Biochemist: Which surface of the bacterial endoribonuclease YoeB does this 72-residue minibinder cover?

The target is: MGFRLVFSKQALKDARKLEQASLDRKAKKLLKILSENPFQNPPPYETLVGDLTGKYSRRINIHHRLVYKVLEEESTVIVFRMWTHYE

The starting binder is: SERSEEAADRLFIRALIAASRITDEALRAELNQKVAPLVGIEDGAELRREVRRLMNAYPAFRAAMEEVYREQ

Predicted complex (target, then binder):
Amino acid sequence: MGFRLVFSKQALKDARKLEQASLDRKAKKLLKILSENPFQNPPPYETLVGDLTGKYSRRINIHHRLVYKVLEEESTVIVFRMWTHYE
Amino acid sequence: SERSEEAADRLFIRALIAASRITDEALRAELNQKVAPLVGIEDGAELRREVRRLMNAYPAFRAAMEEVYREQ
Repeated sequence: MGFRLVFSKQALKDARKLEQASLDRKAKKLLKILSENPFQNPPPYETLVGDLTGKYSRRINIHHRLVYKVLEEESTVIVFRMWTHYE
Repeated sequence: SERSEEAADRLFIRALIAASRITDEALRAELNQKVAPLVGIEDGAELRREVRRLMNAYPAFRAAMEEVYREQ
């Protein structure tokens, strides 16, 4: 059983930036993992806190993270961001 | 090969973007649900075949795909 991926408007804008930066492959690999098992480890993920409590992140590279939420009862992963810098 | 996989990964991302640009809300939702599962296709030829099938079935998706590729 897999998970359905749903993308926010901002995540789709981020996807265009990733494509332009040639990060498509790294992003697709993580998205495939999310569709199969969003809790797969390795590769590691972080459980977010504060205003992002209930969300998770996985590194696309040293600068950008994929940020998502898992709705287990609906077998759905909501992808919020794919272009977040760490500065 | 790695170059073929990169083209397939780019194709998937572009298909996702194209589907999201469709203005009709019901059609956009339907196409997003048909495109997102293609993330599981690793073989480039298979992915191209599936994307072409969607382009043939949904003229709005074909138009959106053409637009995304023209933005290069």

Structural biologist: Mainly a helical face, where the target's F7, L12, A15 and L31 lie among charged residues such as R16, E19, D24, R25, K28 and K32. Every structure and outcome here comes from computer prediction and scoring of the interface, not from measurement.

Biochemist: What does the binder mutation N32T do?

Structural biologist: Predicted affinity increases. In helix 2, asparagine has no steady partner, whereas threonine rests against the target's L12, although the binder's L16 loses its contact there. The methyl group may suit that leucine better than an amide does. N32T is kept.

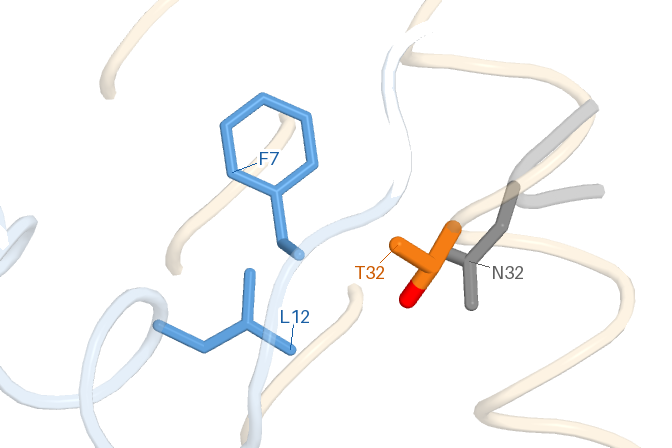
N32T beside the target's F7 and L12, with the old side chain gray, the new one orange and target residues blue. Only one of the repeated predictions is pictured each time, with dashes for its possible hydrogen bonds; the text follows the consensus of the predictions, so the two can differ.

Biochemist: And adding D9F?

Structural biologist: It is strongly disfavored by the calculation. This helix 1 aspartate forms salt bridges with the target's R25 and K28. With phenylalanine the binder cannot be placed reliably, perhaps because the ring is too bulky for the site.

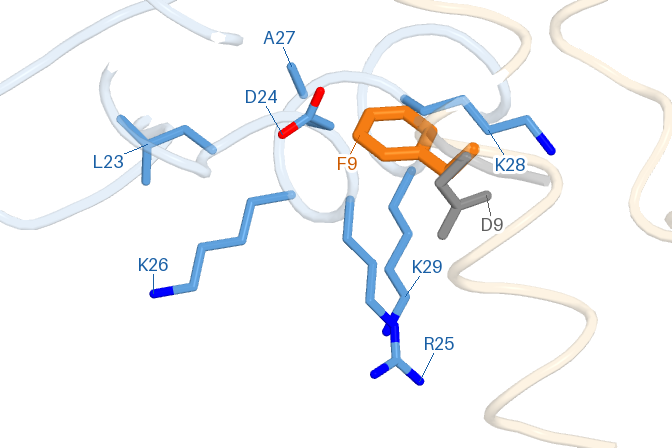
D9F laid onto the earlier design's pose, near the target's D24, R25 and K28.

Biochemist: What about E5R+D9S?

Structural biologist: That design is far superior by the score and becomes the best design so far. In helix 1, S9 fits against the target's D24, R25 and K28, while R5 finds no steady partner. The binder's E5, E6 and D9 salt bridges to the target's R25 all disappear, as does the bridge to its K28, so the contacts don't readily explain the gain. Neither mutation can be credited alone.

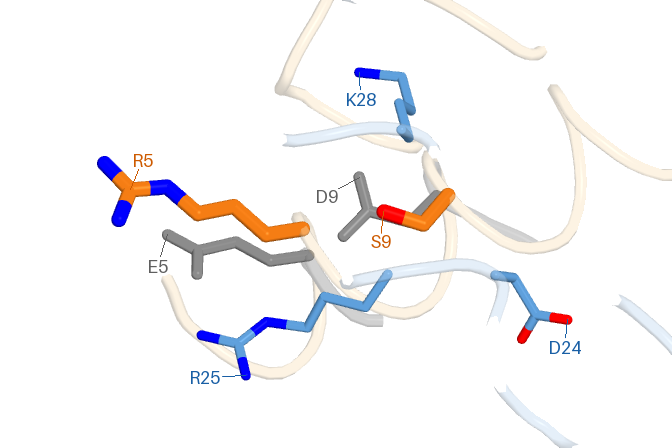
E5R+D9S with the target's D24, R25 and K28.

Biochemist: How does R10N fare on that background?

Structural biologist: The predicted effect is negative. A salt bridge from helix 1 to the target's D24 becomes a hydrogen bond, suggesting that a neutral amide complements this acidic spot less well than a positive charge.

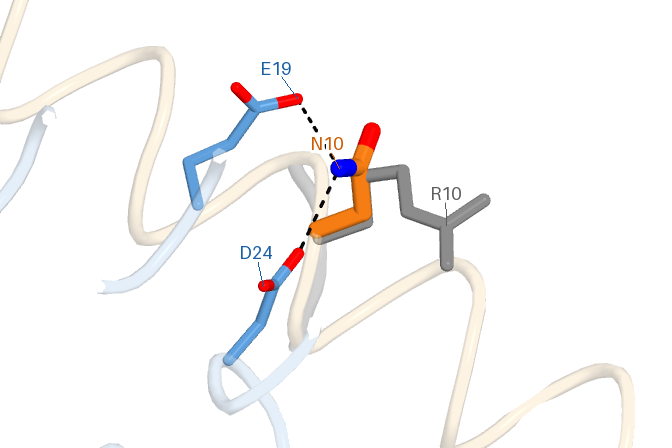
R10N with the target's E19 and D24.

Biochemist: And R14N, a helical turn along?

Structural biologist: It is expected to be a weaker binder. Arginine pairs with the target's E19, which asparagine hardly reaches. The binder's I13 also loses contact with that glutamate, and a hydrogen bond to it from the binder's Q72 apparently cannot compensate.

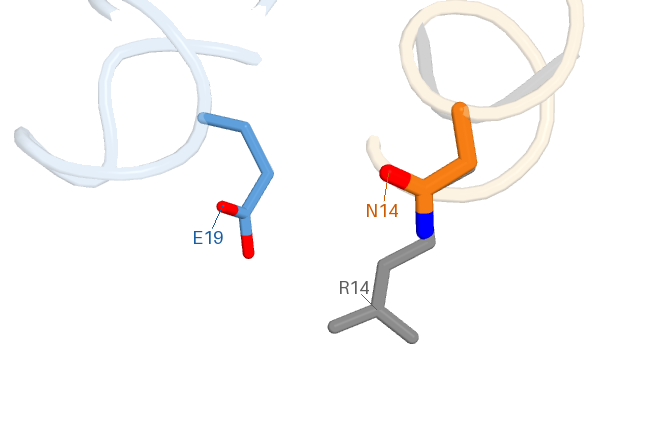
R14N with the target's E19.

Biochemist: What happens with A8R+A36K?

Structural biologist: Predicted affinity decreases sharply, and no dependable complex emerges. A8 in helix 1 grazes the target's K28, and A36 in helix 2 sits against its strand residue L5. Long, positive side chains could crowd these sites or repel nearby basic residues, but either mutation might be responsible.

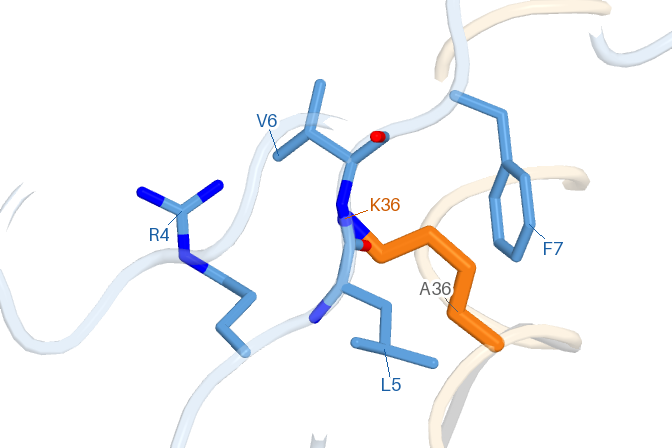
A36K laid onto the earlier design's pose, beside the target's R4, L5, V6 and F7.

Biochemist: How about V39W+G40Q?

Structural biologist: The pair is far inferior by the score. At the end of helix 2, V39 nestles against the target's L31 and K32 and makes a backbone hydrogen bond with its K28, while G40 skims that same K32. Enlarging both leaves the binder's placement uncertain, plausibly through crowding.

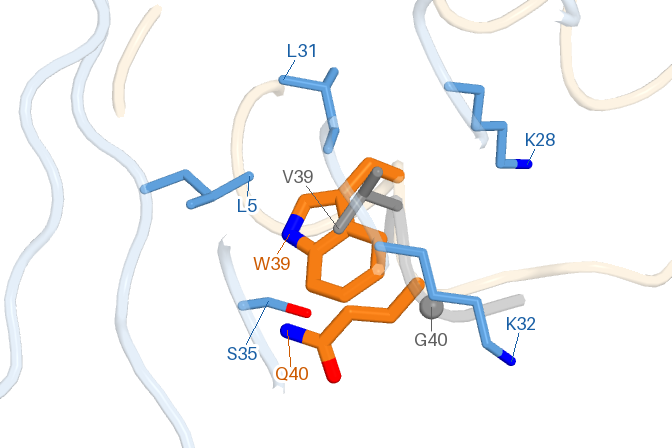
V39W+G40Q with the target's K28, L31, K32 and S35.

Biochemist: And V39F alone?

Structural biologist: The calculation strongly disfavors it. Valine's fit against the target's L31 and K32 gives way to an uncertain arrangement. Phenylalanine is also hydrophobic, so size or shape is the likely problem.

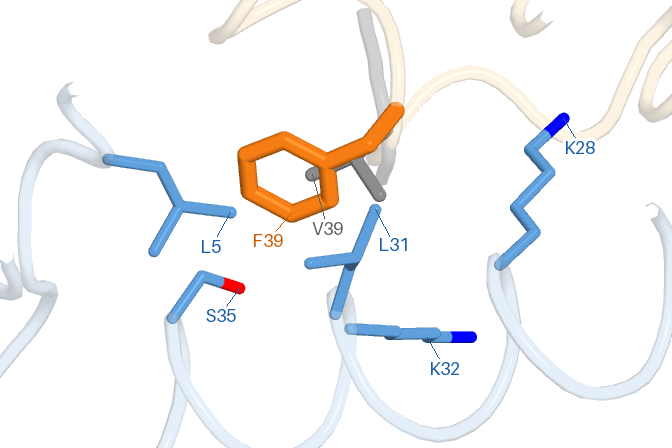
V39F with the target's K28, L31, K32 and S35.

Biochemist: What does R10K do?

Structural biologist: Predicted affinity is essentially unchanged, and R10 stays. Lysine loses the salt bridge to the target's D24, only brushing that residue and E19. Taken with R10N, this suggests that positive charge near those acids matters more than a particular bridge.

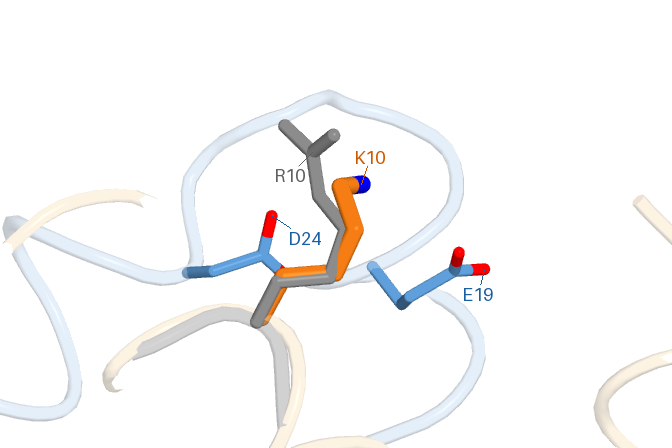
R10K with the target's E19 and D24.

Biochemist: What about T32F?

Structural biologist: It is inferior by the score. In the best design so far, threonine only lightly touches the target's F7 and L12. Phenylalanine presses against that leucine, and the binder's R10 gains a backbone hydrogen bond with the target's D24, so the contacts don't explain the decline.

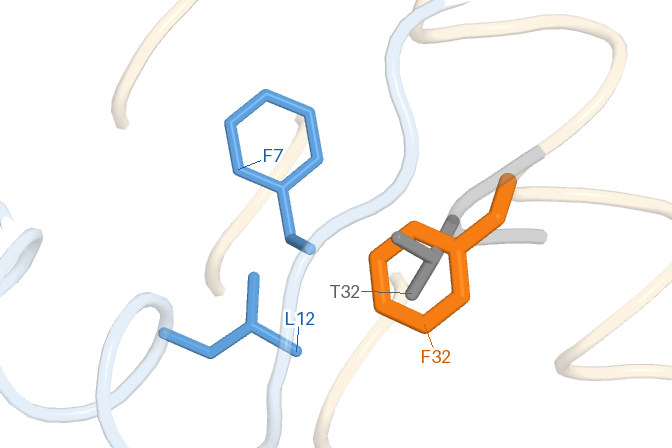
T32F with the target's F7 and L12.

Biochemist: And V39K?

Structural biologist: The predicted effect is strongly negative, with no trustworthy placement of the binder. Lysine would put a long, charged side chain where valine meets the target's L31, close to its K28 and K32. Poor fit and repulsion could both contribute.

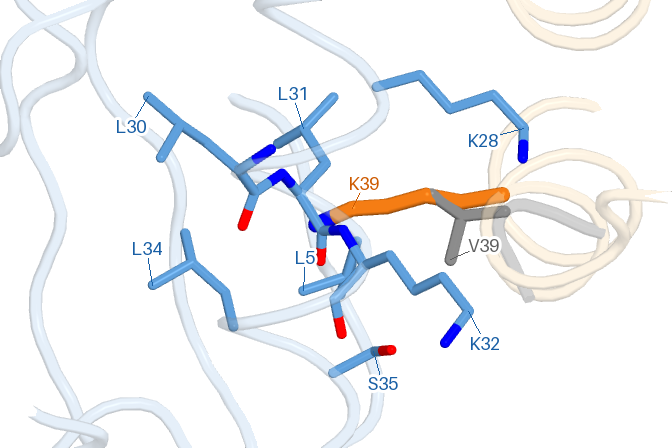
V39K laid onto the earlier design's pose, near the target's K28, L31 and K32.

Biochemist: How does A19L compare?

Structural biologist: It is expected to be a stronger binder, and the mutation is carried forward. Alanine in helix 1 has no steady contact, but leucine reaches the target's L12, probably extending the hydrophobic patch. The binder's S20 also gains contact with the target's K13, and the binder's R28 with the target's K9 and L12.

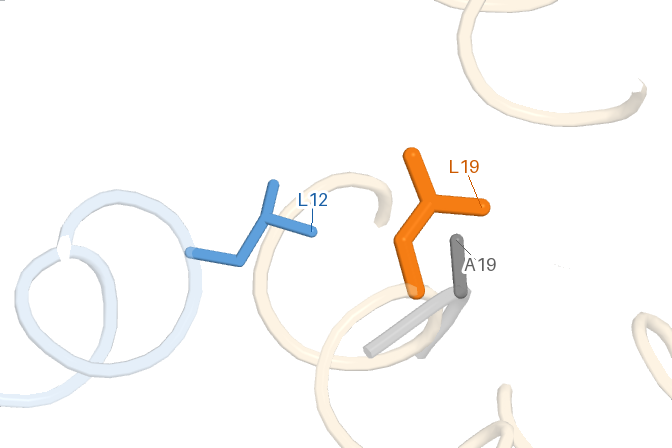
A19L with the target's L12.

Biochemist: What follows from R28A?

Structural biologist: The score is about level, so R28 remains. This helix 2 arginine lies against the target's K9 and L12, while alanine contacts neither. Losing that packing may be offset by relieving repulsion from the lysine.

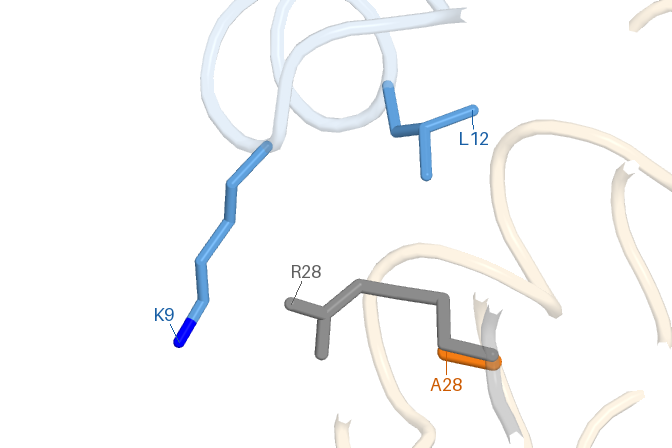
R28A with the target's K9 and L12.

Biochemist: And I17R?

Structural biologist: The calculation has no real preference, and I17 stays. From helix 1, isoleucine touches the target's A15, R16 and E19; arginine keeps the R16 contact and forms a salt bridge with E19. The binder's R21 no longer sits near the like charge of the target's R16, but a hydrogen bond from Q33 to the target's R4 and a salt bridge from E42 to the target's K32 are lost. These changes may cancel.

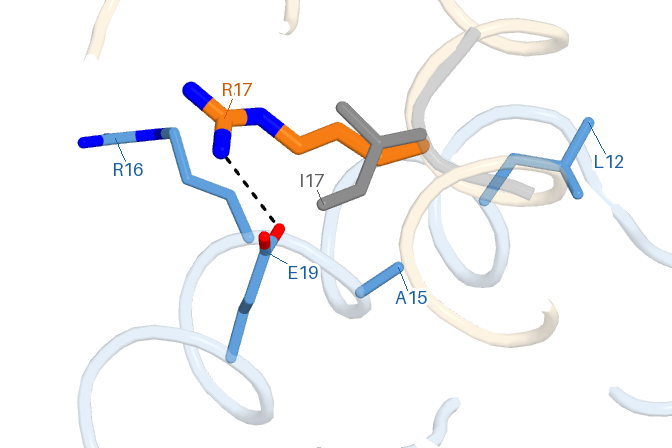
I17R with the target's L12, A15, R16 and E19.

Biochemist: What about E2W?

Structural biologist: The predicted effect is neutral, and E2 is retained. Tryptophan, early in helix 1, gives up a salt bridge with the target's R25 and finds no steady partner. The binder's Q33 also loses its hydrogen bond to the target's R4, so neither link seems essential.

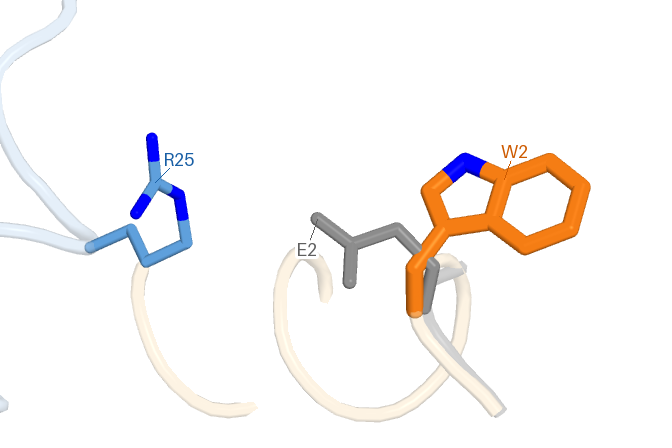
E2W with the target's R25.

Biochemist: And L16Y+S20R?

Structural biologist: Predicted affinity decreases greatly, and the complex cannot be modelled with confidence. In helix 1, L16 lies against the target's F7 and L12, and S20 against its L12 and K13. Larger side chains with polar ends may not fit this largely hydrophobic patch, though their effects cannot be separated.

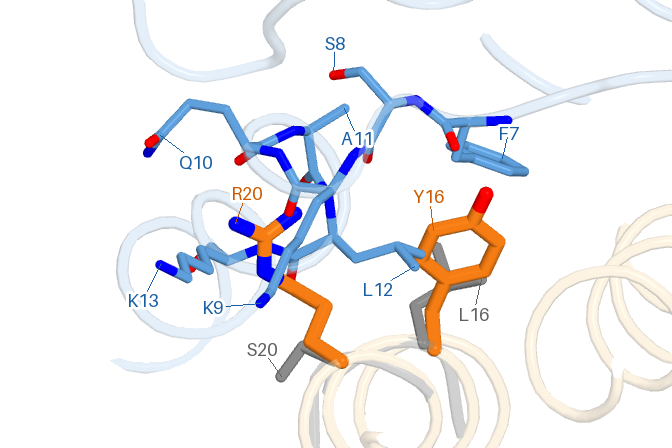
L16Y+S20R laid onto the earlier design's pose, near the target's F7, L12 and K13.

Biochemist: Which design is best overall?

Structural biologist: The one carrying E5R+D9S+A19L+N32T. It is far superior to the start by the score, and its interface is confidently predicted.

Its sequence is: SERSREAASRLFIRALIALSRITDEALRAELTQKVAPLVGIEDGAELRREVRRLMNAYPAFRAAMEEVYREQ

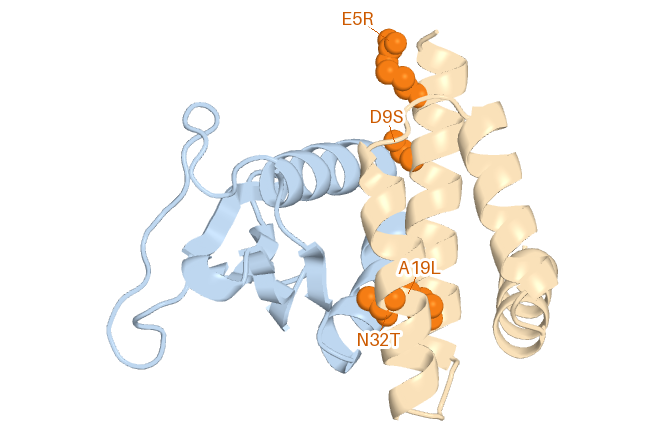
The final complex, with the target pale blue, the binder pale orange and the side chains of E5R+D9S+A19L+N32T as orange spheres.

Biochemist: So what does this target want from a binder?

Structural biologist: The predictions favor moderately sized side chains around the target's F7 and L12: leucines at binder positions 16 and 19, serine at 20, and threonine over asparagine or phenylalanine at 32. They favor compact valine at 39 against the target's L31 and K32, and positive residues at 10 and 14 facing its D24 and E19. Near the target's R25 and K28, arginine at 5 together with serine at 9 is preferred to two acids. Binder positions 2, 17 and 28 tolerate the replacements tried.

The predictions argue against phenylalanine at 9, phenylalanine or lysine at 39, and asparagine at 10 or 14. They also disfavor the paired enlargements at 8 and 36, 39 and 40, and 16 and 20, where the fit appears to leave little spare room.